The target is the Cds6 C-terminal domain-containing protein from Thiosulfativibrio zosterae.

Target sequence: MLSMKSSVSKEVADAMIASQTYRSNNACQKAELTFDFWRYAWMTKKVDLYLAQYAPDFASENMSHAAWKALRAERINAPKGYIWIGAENKTWSNNAKQYQVTFKQNYKSNLYQDTVIKTLVFEDIGGKCLITKELVISS

Starting antibody Fv, with VH and VL each numbered sequentially: VH: EVQLVQSGAEVKKPGESLRISCKGSGYNFTNHDHTWVRQMPGKGLEWMGRIQPNESEANYSPSFQGHVTISADKSISTAYLQWSSLKASDTAMYYCARRGPDFDYYREYWGQGTLVTVSS VL: DIQMTQSPSSLSASVGDRVTITCRASQSSIGSRNWYQQKPGKAPKLLIYAASILQSGVPSRFSGSGSGTDFTLTISSLQPEDFATYYCQQMNSDGLYTFGQGTKVEIK

Predicted structure:
Amino acid sequence: MLSMKSSVSKEVADAMIASQTYRSNNACQKAELTFDFWRYAWMTKKVDLYLAQYAPDFASENMSHAAWKALRAERINAPKGYIWIGAENKTWSNNAKQYQVTFKQNYKSNLYQDTVIKTLVFEDIGGKCLITKELVISS
Amino acid sequence: EVQLVQSGAEVKKPGESLRISCKGSGYNFTNHDHTWVRQMPGKGLEWMGRIQPNESEANYSPSFQGHVTISADKSISTAYLQWSSLKASDTAMYYCARRGPDFDYYREYWGQGTLVTVSS
Amino acid sequence: DIQMTQSPSSLSASVGDRVTITCRASQSSIGSRNWYQQKPGKAPKLLIYAASILQSGVPSRFSGSGSGTDFTLTISSLQPEDFATYYCQQMNSDGLYTFGQGTKVEIK
Repeated sequence: MLSMKSSVSKEVADAMIASQTYRSNNACQKAELTFDFWRYAWMTKKVDLYLAQYAPDFASENMSHAAWKALRAERINAPKGYIWIGAENKTWSNNAKQYQVTFKQNYKSNLYQDTVIKTLVFEDIGGKCLITKELVISS
Repeated sequence: EVQLVQSGAEVKKPGESLRISCKGSGYNFTNHDHTWVRQMPGKGLEWMGRIQPNESEANYSPSFQGHVTISADKSISTAYLQWSSLKASDTAMYYCARRGPDFDYYREYWGQGTLVTVSS
Repeated sequence: DIQMTQSPSSLSASVGDRVTITCRASQSSIGSRNWYQQKPGKAPKLLIYAASILQSGVPSRFSGSGSGTDFTLTISSLQPEDFATYYCQQMNSDGLYTFGQGTKVEIK
């Protein structure tokens, strides 16, 4: 079983290894894990875990960080029981240290439901892949 | 731009039926809650109920449960408020409003209101 | 259900005055605590949500505070455009809202 890989030069192999090492030194090589924790925390109403996926001073436009945290905590805690967050047609991209995903988000709880197009932007902050932008487009 | 345009003023007699409408445009109608609010002449605001167009049933304030019907027609992006038998006490201004998405839930838009007058 | 009582029902004030309106709910709620402004012939306008968060475009002279059953709207220095009726609102755990009876702020 073999190995056509023997045709790869040492120089090319070293570059591939360096590229892999370079990627593993950026926390957002695991950005989908941050996305999955973000969605899981929202659905299970684990507010602290949800907020932990965001950058320390994150806020929506026209809000302080504290006001944004209070709003998100209220929105997550208010529904009874389960919150459903569907994510369809995820498209991942990256640009230097920024990773982002654009997707169709379906939200449903006993209080409210909607569908939007959302983009989350992730950055490596202190060795953690954290959300630094949350952009919503009504479709 | 997001707009909610309500049907025109109504003058009715007690016992008649009525359906008033609220047509949304500039957004995806089925992605949002829609709310009805009553304001009797010279009185305060009263929250009547809500409907999410993808759901089969509306949610009502206890004061309005069984007295009105809230519904929606997704094909024409329109919410409705309906009475099977009007009373003089139904004389009021009726507003519809739309909630924002979960990220921006409190970004509301309001209709212009529909005045309903019920008198003999 | 939650009953909302505003205090006072009306008040007279002058431009520049500090105005405080209080709202008491019959039950504590985990839902939003909102304040609305309404001018004659107009639909209500949301000023404050989640007790203290100003809606986009609302002047900083408006502020809100409180938790549990009691919350307050303050206008630090009344302007001519602030003469209106103000309503508190709260959501219960079933997603149903209730307005207070309103506070009319009139020019002295």

Every structure and change in binding described here is predicted, not measured.

## Variant 1

Problem: The starting design, our first template, has no reliable modelled pose, so its contacts are unknown. Is VH P101Y/Y105K, in CDR-H3, predicted to strengthen or weaken binding?

Solution: It is predicted to weaken it. No clear pose emerges to explain why, and the template stays.

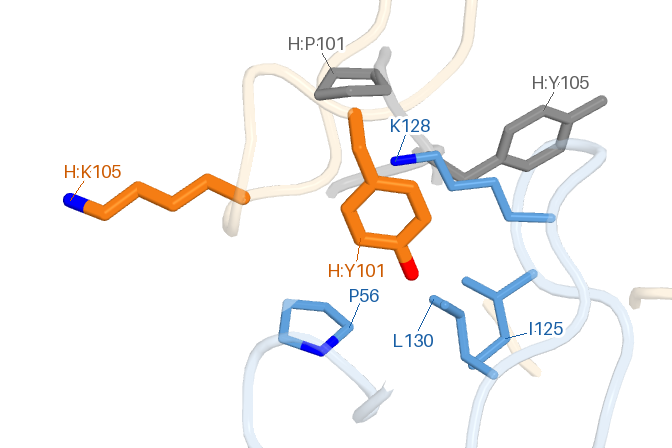
VH P101Y/Y105K near target Pro56, Ile125, Lys128 and Leu130, with the old binder overlaid on the new pose (old side chains gray, new orange, target blue). In every panel, a dashed line is a polar contact in that particular model; the text counts only contacts that most of the models share.

## Variant 2

Problem: VH F103W enlarges a CDR-H3 ring, and VL D94R reverses a CDR-L3 charge. Do they compromise binding?

Solution: Yes, predicted binding is compromised. The pose remains uncertain, and neither swap is kept.

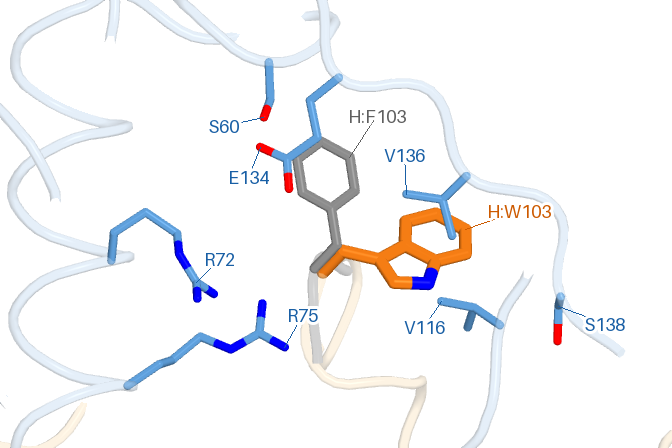
VH F103W near target Arg72, Arg75, Glu134 and Val136.

## Variant 3

Problem: VH P101K alone trades a rigid CDR-H3 proline for a flexible, positive lysine. Does it damage the interface?

Solution: Yes, binding is expected to suffer. With tyrosine and lysine both appearing in weaker variants, proline may help shape this loop, though no dependable pose confirms it.

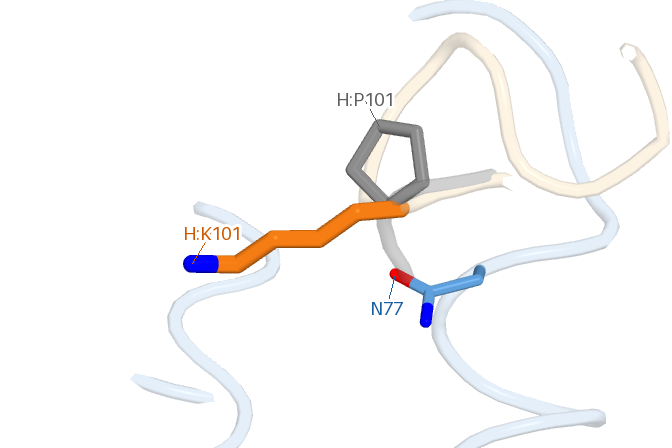
VH P101K near target Asn77, with the old binder overlaid on the new pose.

## Variant 4

Problem: VH G100F/R107H alters CDR-H3, while VL Y49M/G95V alters the framework and CDR-L3. Do they bring stronger binding than the template's?

Solution: No, predicted binding weakens. Losing the glycines could restrict the loops, but there are no trustworthy contacts to judge by.

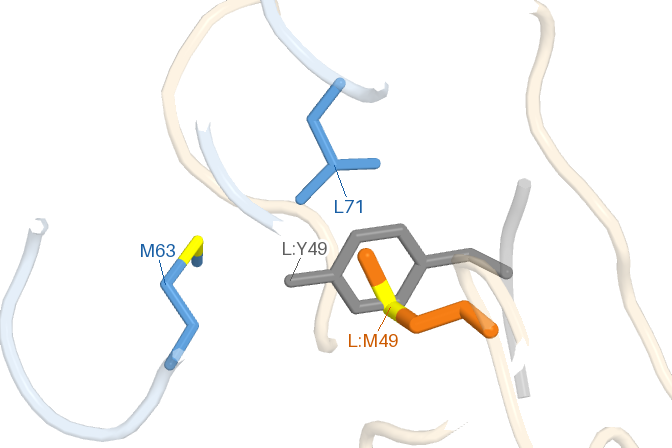
VL Y49M near target Met63 and Leu71.

## Variant 5

Problem: VH Y27P/Y105F puts proline in CDR-H1 and removes a hydroxyl from CDR-H3. Is it predicted to strengthen or weaken binding?

Solution: It is predicted to weaken it. The pose is unresolved, and so is the cause.

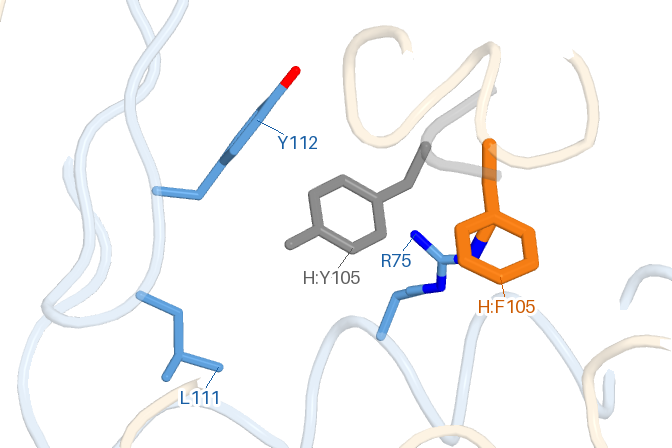
VH Y105F near target Arg75, Leu111 and Tyr112.

## Variant 6

Problem: VH D33N removes a negative charge from CDR-H1, and VL A50N adds an amide to CDR-L2. Do they compromise binding?

Solution: They don't; they strengthen predicted binding, and this variant becomes the template. It has a defined pose, in which VH Asn33 hydrogen-bonds to the backbone of target Leu111 and rests against Tyr112. VL Asn50 hydrogen-bonds to the backbone of target Ala70 and lies against Glu74.

An amide can donate a hydrogen bond to a backbone carbonyl, which charged aspartate and alanine side chains cannot. That may explain the gain, although neither swap is tested alone.

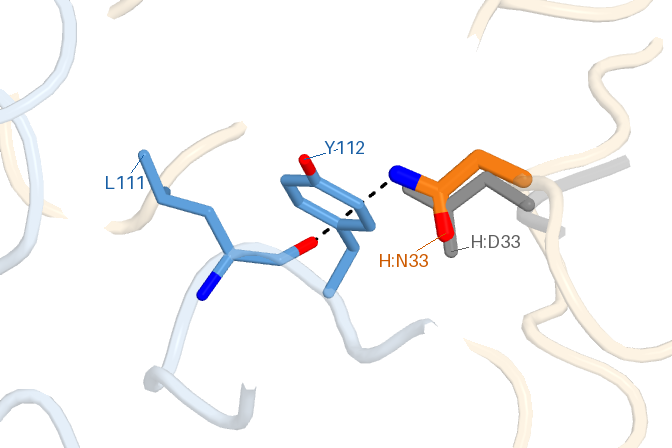
VH D33N with target Leu111 and Tyr112.

## Variant 7

Problem: VH Arg50, in CDR-H2, hydrogen-bonds to the backbone of target Leu111, and VH Phe103 leans on target Val136. Does VH R50E/F103L damage the interface?

Solution: Yes, binding is expected to suffer badly, and the pose becomes uncertain. Glutamate cannot replace arginine as a hydrogen-bond donor, which may matter, but the leucine could contribute too.

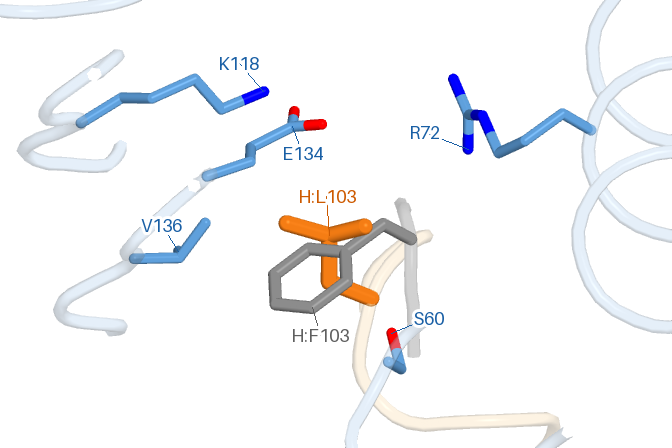
VH F103L near target Arg72, Lys118, Glu134 and Val136.

## Variant 8

Problem: VH Asn28, in CDR-H1, hydrogen-bonds to the backbone of target Ser139, and VL Ser32, in CDR-L1, to target Glu74. Does VH N28H with VL S32H bring stronger binding than the template's?

Solution: No, predicted binding weakens sharply, leaving no clear pose. Histidine rings may fit poorly where smaller polar groups sit close to the target.

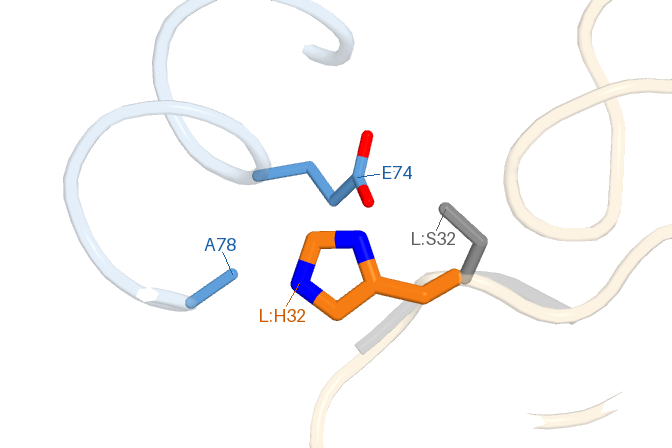
VL S32H overlaid on the template's pose, near target Glu74 and Ala78.

## Variant 9

Problem: In CDR-H3, VH Asp102 forms salt bridges with target Arg72 and Arg75. VH Tyr105 rests on target Arg75 and Tyr112, while VH Tyr106 and VL Ser32 hydrogen-bond to target Glu74. Is VH D102N/Y105R/Y106F with VL S32Y predicted to strengthen or weaken binding?

Solution: It is predicted to weaken it greatly, with no settled pose. Removing an acid and adding an arginine beside the target's arginines plausibly spoils the charge match, though the four swaps cannot be separated.

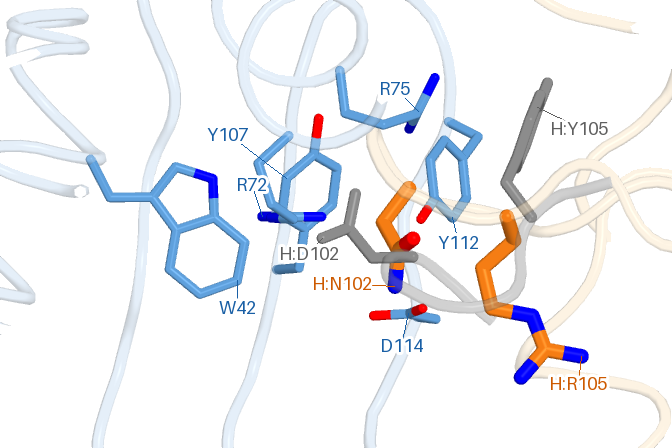
VH D102N/Y105R overlaid on the template's pose, near target Arg72, Arg75, Tyr107 and Tyr112.

## Variant 10

Problem: VH Asn33 holds the backbone of target Leu111, and VH Pro101 grazes target Tyr112, Asp114 and Val116. VL Ser93 brushes target Lys80, which forms a salt bridge with VL Asp94. Does VH N33E/P101L with VL S93K/D94P damage the interface?

Solution: Yes, modelled binding suffers heavily, and no reliable pose remains. Possible causes include returning an acid to VH position 33 and facing target Lys80 with a lysine while removing its acidic partner.

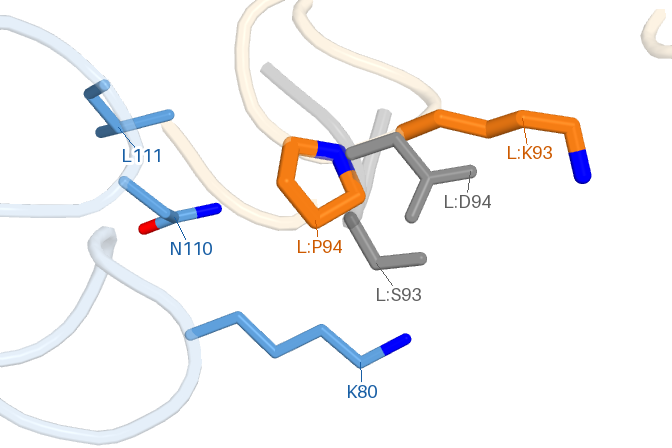
VL S93K/D94P overlaid on the template's pose, near target Lys80, Asn110 and Leu111.

## Variant 11

Problem: In CDR-H2, VH Asn54 sits against target Gln113, which VH Glu55 skims. VH Tyr106 contacts target Leu71 and Glu74, and VL Ile53, in CDR-L2, just reaches the same helical surface. Does VH N54Q/E55F/Y106M with VL I53L bring stronger binding than the template's?

Solution: No, predicted binding falls steeply. Methionine cannot reproduce the tyrosine's hydrogen bond to target Glu74, but without a firm pose the cause stays open.

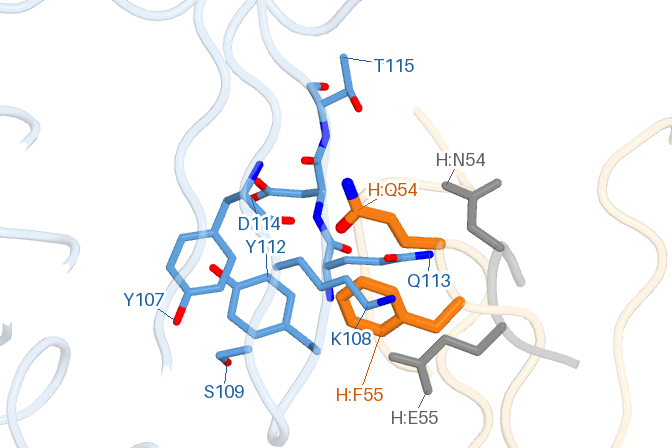
VH N54Q/E55F overlaid on the template's pose, near target Ser109, Gln113 and Thr115.

## Variant 12

Problem: VH Asp102 pairs with target Arg72 and Arg75 and hydrogen-bonds to Tyr112, while VH Phe103 touches target Val136. Is VH D102L/F103Y predicted to strengthen or weaken binding?

Solution: It is predicted to weaken it severely, and the pose loses definition. Leucine offers neither charge nor side-chain hydrogen bonds to this polar site. Both variants lacking VH Asp102 fare badly, suggesting that the acid matters, though neither isolates it.

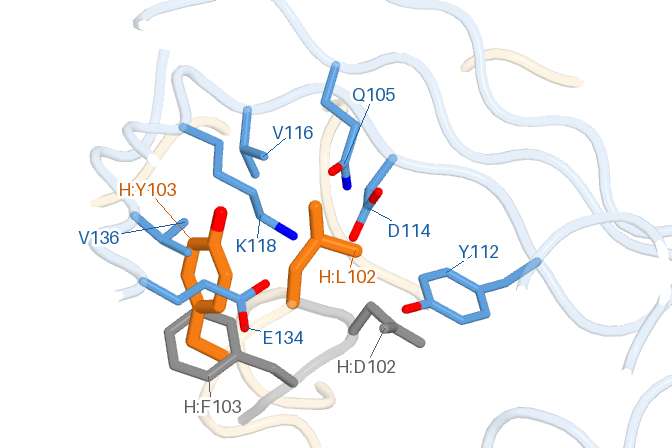
VH D102L/F103Y overlaid on the template's pose, near target Tyr112, Asp114 and Val136.

## Variant 13

Problem: VH Phe103 touches target Val136, VL Ser32 hydrogen-bonds to target Glu74, and VL Asn50 to the backbone of target Ala70. VL Ser56, in CDR-L2, makes no lasting contact. Is VH F103Q with VL S32E/N50A/S56D predicted to strengthen or weaken binding?

Solution: It is predicted to strengthen it, and this becomes the template. The pose shifts. VH Gln103 nestles against target Trp42 and hydrogen-bonds to Tyr107 and Tyr112. VL Glu32 forms a salt bridge with target Arg75, VL Asp56 hydrogen-bonds to target Asn62, and the restored VL Ala50 grazes target Leu71.

Elsewhere, VH Asn31 pairs backbone to backbone with target Thr115, and VH Asn33 bonds to the backbone of target Gln113, while VH Asn28 loses its bond to target Ser139. Better polar matching may explain the gain, but no single swap can claim it. VL Asn50 appears dispensable in this setting.

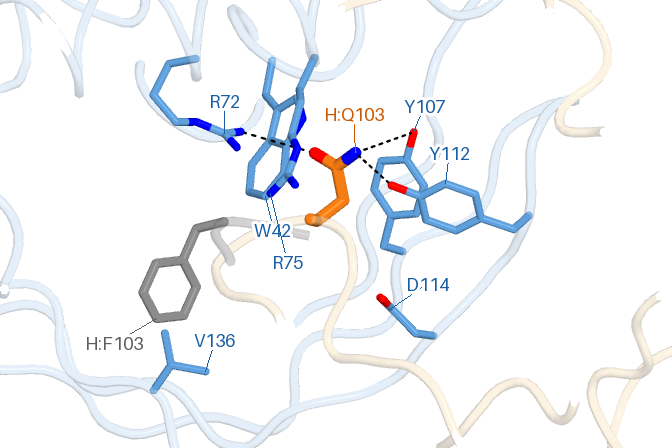
VH F103Q with target Trp42, Arg72, Tyr107 and Tyr112.

## Variant 14

Problem: VH Asn31 pairs with the backbone of target Thr115, and VH Glu55 rests on target Gln113. VH Asp104 forms a salt bridge with target Lys118, close to Glu134, and the VL Ser93 backbone bonds to target Asn110. Does VH N31P/E55D/D104F with VL S93G compromise binding?

Solution: Yes, predicted binding is badly compromised, with no dependable pose. Proline may distort the backbone pairing, and phenylalanine cannot keep the salt bridge. The template stays.

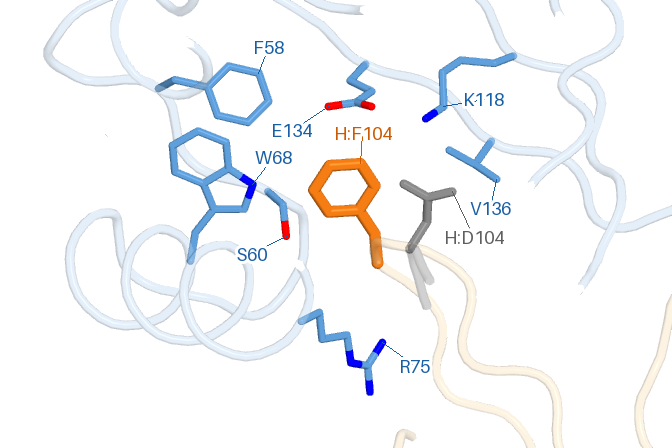
VH D104F near target Trp68, Lys118, Glu134 and Val136.

## Variant 15

Problem: VL Gly31, in CDR-L1, makes only glancing contact with target Glu74. Does VL G31K damage the interface?

Solution: No, binding is expected to benefit greatly, and the swap is kept. VL Lys31 lies against target Ala78 without forming a salt bridge, so its long hydrocarbon stem may matter more than its charge.

The surroundings also adjust. VH Arg50 settles against target Tyr112, VL Glu32 against target Arg75, and VL Met91 against target Leu111. VL Ile30 loses its packing with target Ala78 and Leu111, and VL Arg33 its salt bridge with target Glu74. The gain belongs to this one swap, but probably works partly through that repacking.

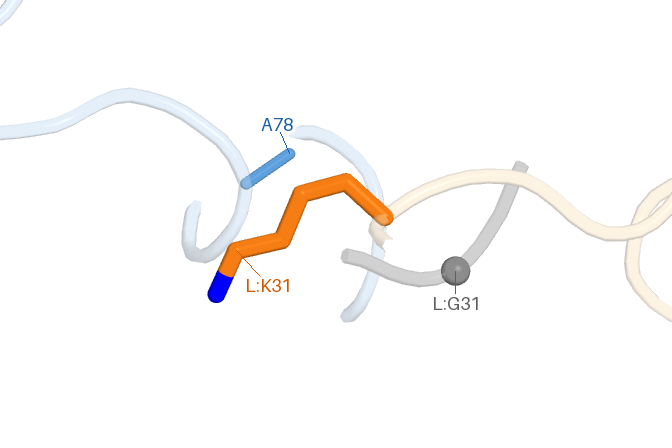
VL G31K near target Ala78, with the old binder overlaid on the new pose.

## What this target wants

Variant 15 is the best overall, with far stronger predicted binding than the start. It carries VH D33N/F103Q and VL G31K/S32E/S56D.

Final sequence: VH: EVQLVQSGAEVKKPGESLRISCKGSGYNFTNHNHTWVRQMPGKGLEWMGRIQPNESEANYSPSFQGHVTISADKSISTAYLQWSSLKASDTAMYYCARRGPDQDYYREYWGQGTLVTVSS VL: DIQMTQSPSSLSASVGDRVTITCRASQSSIKERNWYQQKPGKAPKLLIYAASILQDGVPSRFSGSGSGTDFTLTISSLQPEDFATYYCQQMNSDGLYTFGQGTKVEIK

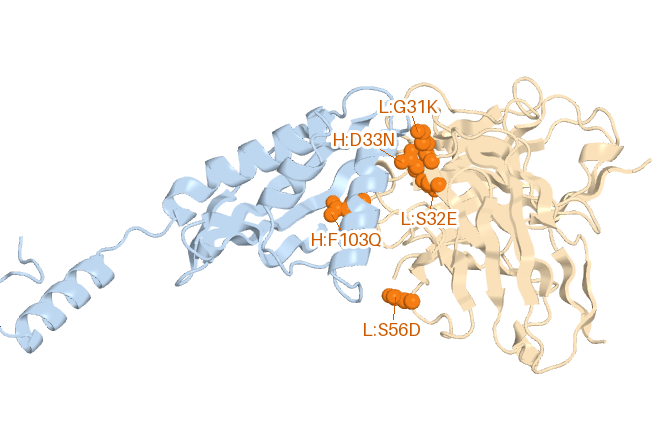
The final complex, with the target pale blue, the binder pale orange and side chains that differ from the start as orange spheres.

The predictions favor acids facing the target's positive charges: VH Asp102 and VL Glu32 at target Arg75, and VL Asp94 at target Lys80. VH Asp102 looks central, since it also hydrogen-bonds to target Tyr107 and Tyr112.

They also favor hydrogen bonds to the target's exposed backbone from Leu111 to Thr115, supplied by VH Arg50, a neutral amide at VH Asn33 and the backbone of VH Asn31. A polar glutamine suits VH position 103, which in the final model bonds to target Lys118 and Glu134. Packing completes the site, with VH Pro101 on target Val116, VH Tyr105 on target Arg75 and the long VL Lys31 on target Ala78.

The predictions disfavor removing the acids at VH 102 or VL 94, placing acids at VH 33 or 50, replacing VH Pro101, and putting rings at VL 32 or proline at VH 31. Most of these warnings come from combined swaps, so each is tentative.